# Refining an antibody Fv against a LAGLIDADG endonuclease

The target was a LAGLIDADG endonuclease from Bacillaceae, or possibly one domain of it. Its binding site combined a largely hydrophobic helical face with loops bearing aromatic and charged side chains.

Target sequence: MITIERVSKVLNHFNIAFTENAVIGLLATWILEKSPRIENGYYSRNTKYGYSVNVDSLMNFLLNRGFTEKEIKEIISA

Starting Fv: VH: QVQLVQSGAEVKKPGSSVKVSCEASGVTSSGNVTSWVRQAPGQGLEWMGGILQMFRIANYAQKFQGRVTITADGLTSTVYMELSRLRSEDTAVYFCARPTGGDEYILFIFDIWGQGTMVTVSA VL: DIQMTQSPSSLSASVGDRVTITCRASQSVYIDLNWYQQKPGKAPSLLIFSASDLASGVPSRFSGSGSGTDFTLTISSLQPEDFATYYCQQDYQSPATFGQGTKVEIK

A model of the two together, with the target as the first chain:
Amino acid sequence: MITIERVSKVLNHFNIAFTENAVIGLLATWILEKSPRIENGYYSRNTKYGYSVNVDSLMNFLLNRGFTEKEIKEIISA
Amino acid sequence: QVQLVQSGAEVKKPGSSVKVSCEASGVTSSGNVTSWVRQAPGQGLEWMGGILQMFRIANYAQKFQGRVTITADGLTSTVYMELSRLRSEDTAVYFCARPTGGDEYILFIFDIWGQGTMVTVSA
Amino acid sequence: DIQMTQSPSSLSASVGDRVTITCRASQSVYIDLNWYQQKPGKAPSLLIFSASDLASGVPSRFSGSGSGTDFTLTISSLQPEDFATYYCQQDYQSPATFGQGTKVEIK
């Protein structure tokens, strides 16, 4: 899994220019898929555990936008 | 508060298409997301797809892929759902819905609903 | 797809009764389970999100519990306005899927 904060930074690197709220929108449409809730994840009102993102869905999203697996892995791991 | 108002009921023949509109009014938040959910008579609820309106990026349930198109008009805050190659089993009430508005994001829920649009497909 | 199975399909109860509706997912959805109420001729309305959190304006007689595969909606003291059909819905994995519904009738 990967945090919503980290996803927004990754997408910003690739000039997709998403905020954390935009990443929330991608999750809410299932363009990105969530992972199981995590402690200290993105805060949701009245829950103990926050949201996080399935890293494979982020990989697929970026691959479908024409980036290479190598480019994507370098940024995700940085 | 956001209100979702949908276009009126439609009667269609098999093989045709239908385009249902969903207009948001009231205070809207950035990154608006609108989903489409249908309910056949006497049946449960079925998610069809959704759109991230700001970026006009849509995603569809596999069952409807290739037949459904969801689009947005940024100027009027209107979202459209078009379903093609209609069959009798597409007879249903079609709802637009969105997650909680304002600054509180409660993801993956349908809190604000349109009134529903009945689409009847018959020969 | 994750299948959601509700039990019972319908029930009759008297005003003041405690009503319990269950929902079972075909695989773990963790706490990503929501409950809706739908009255005839109306759109659904959200009751419970994240398994146990009450939506805004929902009376405290409604509560939700569970995690993983087994979830429960409880109405502690049934009121006449609670006559409706109730749906669970998972939002863990696309596509969102709903239970088949539970119709609650007031005796």
């Amino acid at each position: 899994m990967i945090t919503i904060e980290r996803v927004s930074k990754v997408l910003n690197h690739f000039n997709i220019a998403f905020t954390e709220n935009a990443v929330i929108g991608l999750l809410a449409t299932w363009i990105l898929e969530k992972s199981p809730r995590i402690e200290n994840g993105y805060y949701s009102r009245n829950t103990k555990y926050g949201y996080s993102v399935n890293v494979d869905s982020l990989m697929n999203f970026l691959l479908n936008r024409g980036f290479t697996e190598k480019e994507i892995k370098e940024i995700i791991s940085a | 508060q956001v209100q979702l108002v949908q276009s009126g009921a439609e009667v269609k023949k098999p093989g045709s298409s239908v385009k249902v509109s969903c207009e948001a009014s009231g205070v809207t938040s950035s990154g608006n997301v609108t989903s489409w959910v249908r309910q056949a008579p006497g049946q449960g609820l079925e998610w069809m797809g959704g759109i991230l309106q700001m970026f006009r990026i849509a995603n569809y349930a596999q069952k409807f892929q290739g037949r459904v198109t969801i689009t947005a008009d940024g100027l009027t805050s209107t979202v459209y759902m078009e379903l093609s190659r209609l069959r009798s089993e597409d007879t249903a009430v079609y709802f637009c819905a969105r997650p909680t508005g304002g600054d509180e994001y409660i993801l993956f829920i349908f809190d604000i609903w349109g009134q529903g649009t009945m689409v009847t497909v018959s020969a | 797809d994750i299948q959601m199975t509700q039990s019972p399909s319908s029930l009759s109860a008297s005003v003041g009764d405690r009503v319990t509706i269950t929902c079972r997912a075909s695989q773990s959805v963790y706490i990503d389970l929501n409950w809706y109420q739908q009255k005839p001729g109306k759109a659904p309305s959200l009751l419970i999100f994240s398994a146990s959190d009450l939506a805004s304006g929902v009376p405290s007689r409604f509560s939700g519990s569970g995690s993983g595969t087994d979830f429960t909606l409880t109405i502690s003291s049934l009121q006449p306005e609670d006559f409706a059909t109730y749906y669970c819905q998972q939002d863990y994995q696309s596509p969102a899927t709903f239970g088949q519904g539970t119709k609650v009738e007031i005796k």

All structures and binding outcomes here were computed, and none came from an assay. HC and LC mark the antibody's heavy and light chains, residues without a chain label belong to the target, and numbering is sequential along each chain. Each trial was built on the best design so far, called the parent.

## Trial 1

HC asparagine 59 to threonine was combined with LC aspartate 32 to glycine and LC tyrosine 92 to phenylalanine. HC Asn59 had hydrogen-bonded to the backbone of Thr29 and Trp30, LC Asp32 had formed salt bridges with Lys34 and Arg37, and LC Tyr92 had rested on Pro36.

Predicted affinity decreased sharply, and the Fv could not be placed reliably. Disturbing two polar anchors at once was the likely cause.

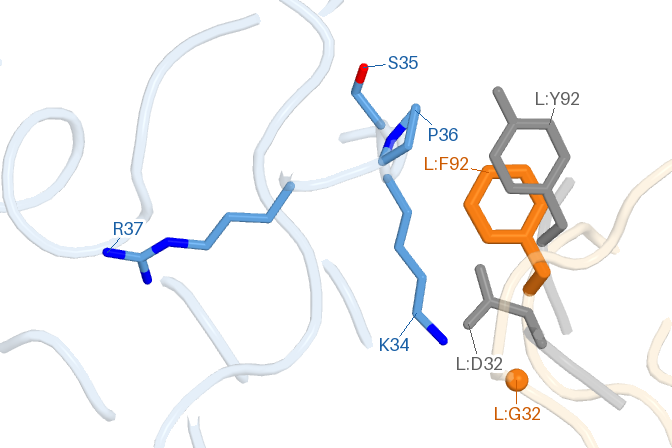
LC tyrosine 92 to phenylalanine and LC aspartate 32 to glycine, old side chains gray and new orange, with target Lys34, Pro36 and Arg37 in blue. Here and below, any dashes link polar atoms that lie close in one sampled model; the description keeps to bonds found in a majority of the models.

## Trial 2

LC tyrosine 92 to asparagine and LC serine 94 to glycine changed residues that lay against Pro36 and Trp30, respectively.

The modelled interface improved, and this design became the parent. Both new residues only grazed the target, and the pose shifted, bringing LC Tyr30 onto Arg37 while several other contacts lapsed. Smaller side chains may have let the Fv settle more comfortably.

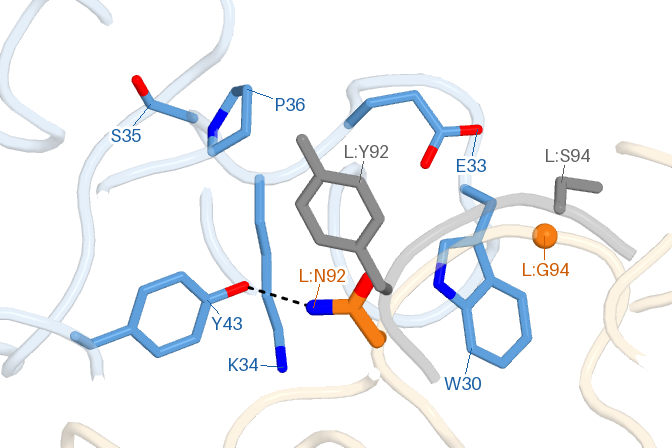
LC tyrosine 92 to asparagine and LC serine 94 to glycine, with target Trp30, Glu33, Lys34 and Pro36.

## Trial 3

The replacements were HC phenylalanine 108 to leucine, LC isoleucine 31 to aspartate and LC aspartate 91 to glutamate. HC Phe108 had contacted Leu27, Ala28, Lys34 and Tyr51, LC Ile31 had lacked a steady partner, and LC Asp91 had engaged Trp30 and Lys34.

The set was predicted to be neutral and was not kept. LC Asp31 gained a salt bridge with Arg37, perhaps offsetting two losses: HC Leu108 retained only Ala28, and LC Glu91 did not pair with Lys34.

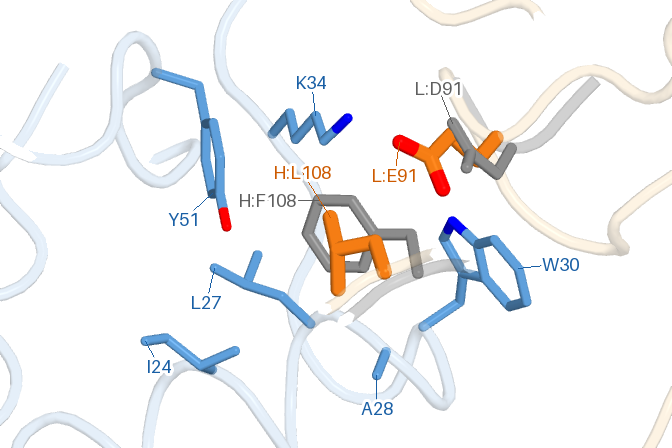
HC phenylalanine 108 to leucine and LC aspartate 91 to glutamate, with target Ala28, Trp30, Lys34 and Tyr51.

## Trial 4

HC methionine 54 to isoleucine came with LC tyrosine 30 to serine and LC glycine 94 to serine. Of the old residues, only LC Tyr30 had made firm contact, with Arg37.

The modelled interface deteriorated. LC Ser94 regained Trp30, but LC Ser30 scarcely reached Arg37, so losing the aromatic ring may have contributed.

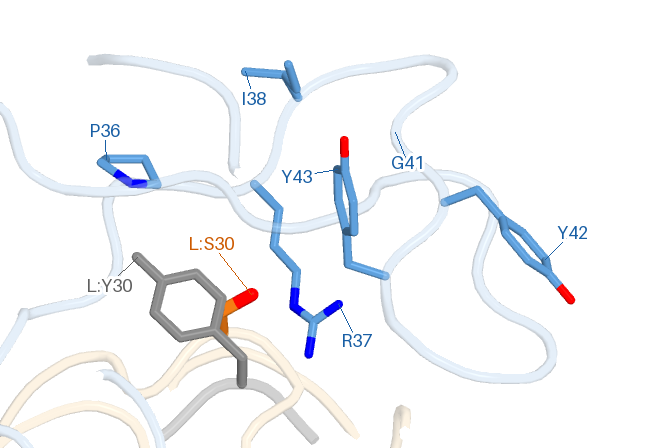
LC tyrosine 30 to serine, with target Pro36, Arg37 and Tyr43.

## Trial 5

HC isoleucine 57 to methionine altered a CDR-H2 residue that sat against Leu26 and Ile31.

Predicted affinity increased, and the replacement was carried forward. The methionine reached Phe61, and HC Val33 regained contact with Thr29. A longer, unbranched side chain probably suited this hydrophobic patch, and sulfur often packs well against aromatic rings.

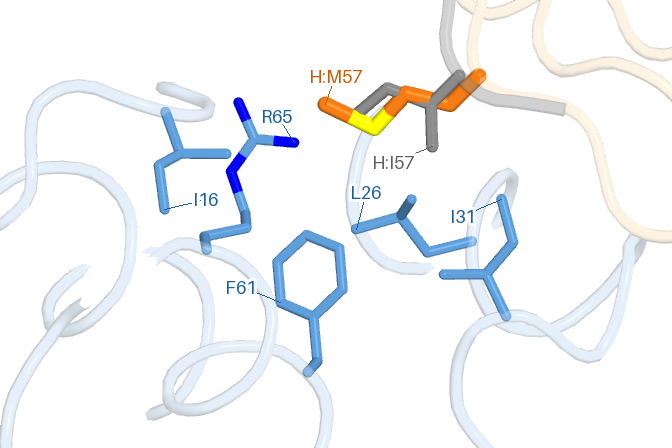
HC isoleucine 57 to methionine, with target Leu26, Ile31 and Phe61.

## Trial 6

In the same loop, HC leucine 52 to isoleucine changed the residue covering Gly25 and Leu26.

This was predicted to be deleterious. Isoleucine kept both partners, so the contacts did not explain the result. Branching nearer the backbone may have fitted the helix less well.

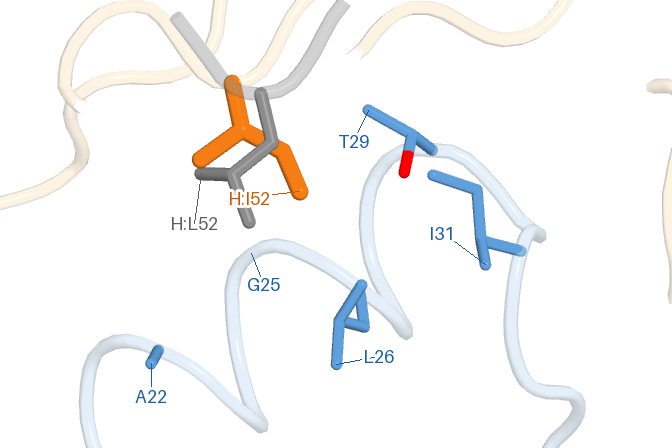
HC leucine 52 to isoleucine, with target Gly25 and Leu26.

## Trial 7

This trial joined HC isoleucine 51 to valine, LC tyrosine 30 to histidine and LC glycine 94 to serine. HC Ile51 had brushed Thr29, LC Tyr30 had lain on Arg37 and Glu39, and the LC Gly94 backbone had hydrogen-bonded to Glu33.

Predicted affinity decreased. In a shifted pose, LC His30 only skimmed Pro36, and LC Ser94 traded the Glu33 bond for packing against Trp30. Either light-chain replacement could have been responsible.

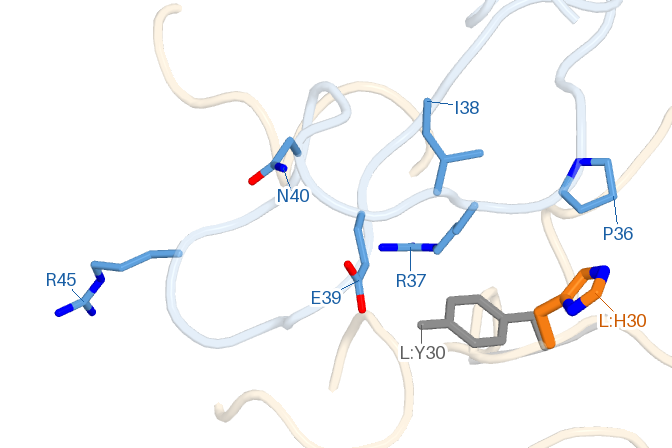
LC tyrosine 30 to histidine, with target Pro36, Arg37 and Glu39.

## Trial 8

CDR-H2 received HC isoleucine 51 to leucine, HC leucine 52 to serine and HC asparagine 59 to leucine. HC Ile51 had been marginal, HC Leu52 had covered Gly25 and Leu26, and HC Asn59 had touched Ile31 and bonded to the backbone of Thr29 and Trp30.

The combination was predicted to be strongly deleterious, and no dependable pose emerged. Serine offers little hydrophobic surface and a leucine side chain cannot hydrogen-bond, so the loop probably lost both kinds of grip.

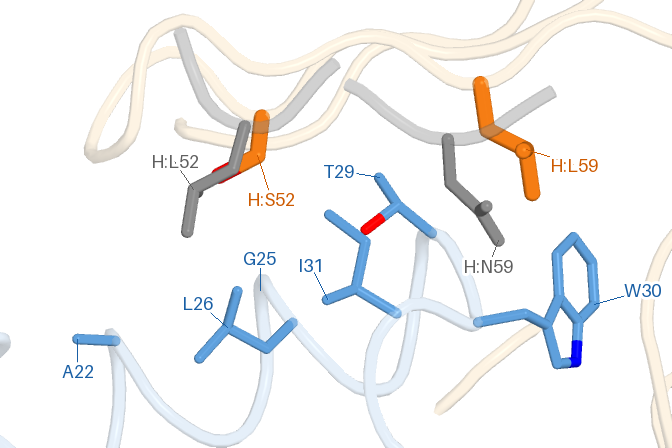
HC asparagine 59 to leucine and HC leucine 52 to serine, with target Gly25, Leu26, Thr29 and Trp30.

## Trial 9

HC serine 30 to leucine accompanied HC phenylalanine 55 to aspartate and HC asparagine 59 to glutamine. HC Ser30 had grazed Asn21, HC Phe55 had covered Ala17 and Ala22, and HC Asn59 had held the backbone of Thr29 and Trp30.

The modelled interface deteriorated. HC Leu30 found no steady partner, HC Asp55 made only glancing contact, and HC Gln59 kept the Trp30 bond alone. Putting a charge beside a nonpolar patch plausibly contributed.

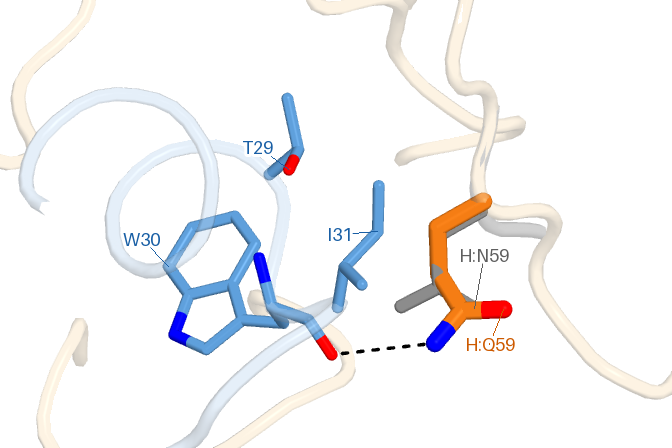
HC asparagine 59 to glutamine, with target Thr29, Trp30 and Ile31.

## Trial 10

LC asparagine 92 to tyrosine restored the starting residue where asparagine had lightly touched Lys34 and Arg37.

Predicted affinity was essentially unchanged, and the parent stood. Tyrosine packed against Lys34 and Ser35 to no evident benefit. This tolerance hinted that LC Gly94 had mattered more in trial 2.

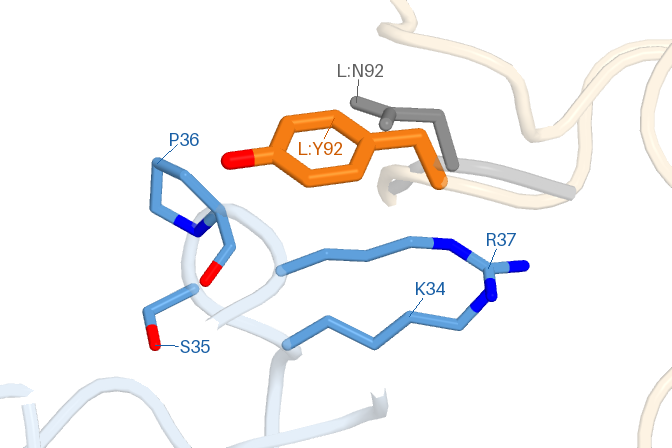
LC asparagine 92 to tyrosine, with target Lys34, Ser35 and Arg37.

## Trial 11

HC phenylalanine 110 to leucine changed a CDR-H3 residue in only faint contact with Trp30.

The replacement was predicted to be deleterious. Leucine had no stable target contact, but so small a loss hardly explained the outcome. The ring may have supported the antibody's own loops.

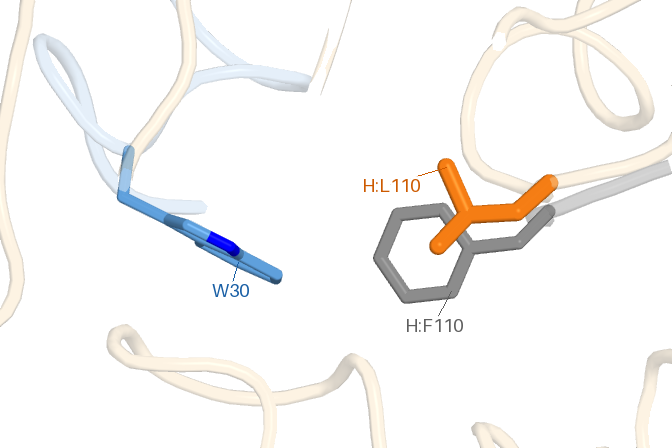
HC phenylalanine 110 to leucine, with target Trp30.

## Trial 12

HC methionine 57 to arginine was paired with LC aspartate 91 to glutamate. HC Met57 had rested on Phe61, while LC Asp91 had touched Trp30 and held Lys34 through a salt bridge and a backbone hydrogen bond.

The modelled interface deteriorated severely. In a different pose, LC Glu91 kept both Lys34 bonds, but HC Arg57 left Phe61 and merely brushed the helical face. A charge at this hydrophobic patch was the likelier culprit, though it was not tested alone.

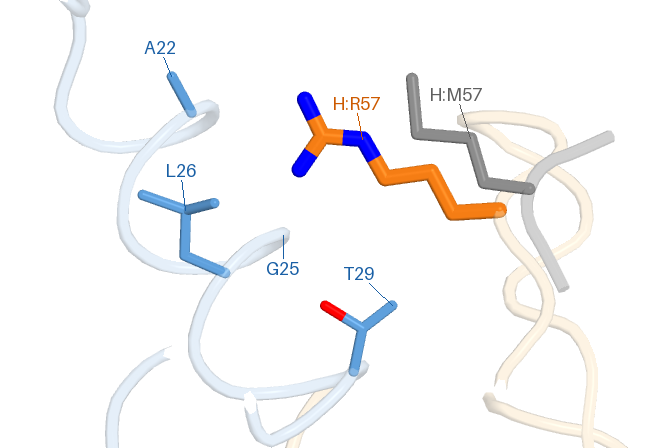
HC methionine 57 to arginine, with the old binder laid onto the new pose beside target Ala22, Gly25, Leu26 and Thr29.

## Trial 13

The replacements were HC glycine 50 to serine, LC isoleucine 31 to aspartate and LC alanine 96 to phenylalanine. HC Gly50 had hardly reached Thr29, LC Ile31 had lacked a consistent contact, and LC Ala96 had touched Trp30.

Together they were predicted to be beneficial, and all three entered the parent. HC Ser50 packed against Thr29, LC Asp31 against Tyr43, and LC Phe96 against Ala28 and Trp30. LC Tyr30 gained a hydrogen bond to the Arg37 backbone, while HC Asn59 lost its bond to Thr29. Fuller packing around Trp30, now also involving HC Asn59 and LC Pro95, may have explained the gain.

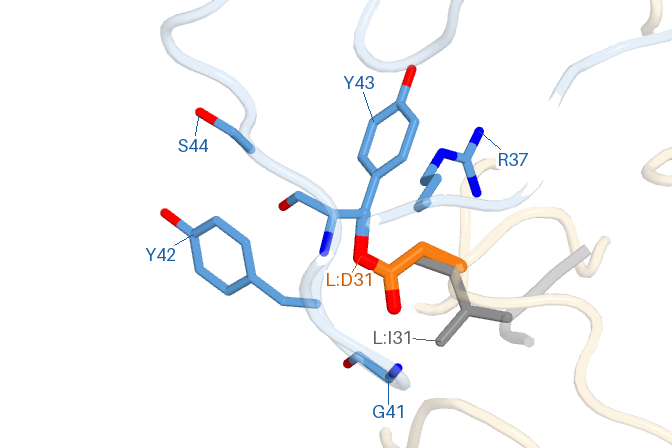
LC isoleucine 31 to aspartate, with target Arg37 and Tyr43.

## Trial 14

HC serine 50 to glycine came with HC aspartate 103 to threonine. The serine had contacted Thr29, and the aspartate had lacked a steady partner.

The pair was predicted to be neutral, leaving the parent in place. HC Gly50 and HC Thr103 only grazed Thr29 and Asn21, respectively, and LC Asp31 lost Tyr43. Two contacts from trial 13 thus seemed dispensable, which pointed to LC Phe96 without isolating it.

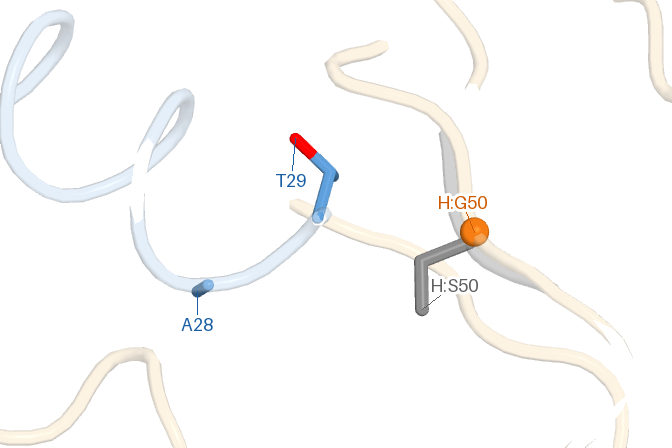
HC serine 50 to glycine, with target Ala28 and Thr29.

## Trial 15

LC tyrosine 30 to tryptophan changed a CDR-L1 residue that lay across Pro36 and Arg37 and hydrogen-bonded to the Arg37 backbone.

Predicted affinity decreased. Tryptophan contacted Lys34, Ser35 and Pro36 but gave up Arg37, and LC Asp31 lost Tyr43. The larger ring apparently could not substitute for tyrosine's fit and hydrogen bond.

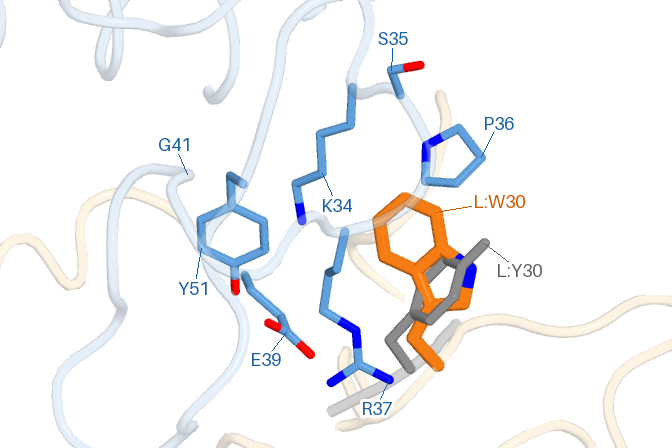
LC tyrosine 30 to tryptophan, with target Lys34, Ser35, Pro36 and Arg37.

## The final design

The best design came from trial 13, with predicted affinity far above the start and a confidently modelled interface. It carried HC Ser50, HC Met57, LC Asp31, LC Asn92, LC Gly94 and LC Phe96.

Final Fv: VH: QVQLVQSGAEVKKPGSSVKVSCEASGVTSSGNVTSWVRQAPGQGLEWMGSILQMFRMANYAQKFQGRVTITADGLTSTVYMELSRLRSEDTAVYFCARPTGGDEYILFIFDIWGQGTMVTVSA VL: DIQMTQSPSSLSASVGDRVTITCRASQSVYDDLNWYQQKPGKAPSLLIFSASDLASGVPSRFSGSGSGTDFTLTISSLQPEDFATYYCQQDNQGPFTFGQGTKVEIK

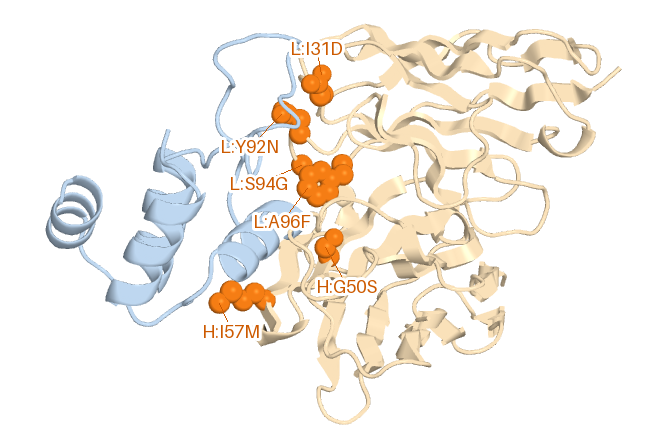
The final complex, target pale blue and binder pale orange, with side chains that differ from the start as orange spheres.

## What this target wants from a binder

On and beside the helical face, the predictions favored hydrophobic side chains of particular shapes: methionine at HC 57 to reach Phe61, and leucine at HC 52 over Gly25 and Leu26. HC Phe55, HC Tyr105, HC Leu107 and HC Phe108 completed that surface, while HC Trp47, LC Pro95 and LC Phe96 surrounded Trp30.

Along the loops, the favored designs kept specific polar partners: HC Asn59 for the Trp30 backbone, LC Asp32 for Lys34 and Arg37, LC Asp91 for Lys34, and LC Tyr30 for the Arg37 backbone. Only the last was tested alone. LC 92, and probably HC 50, were more forgiving.

The predictions argued against isoleucine at HC 52, leucine at HC 110 and tryptophan at LC 30. Less directly, the combined replacements warned against charges at HC 55 or HC 57, smaller residues at LC 30, and giving up HC Asn59 or LC Asp32.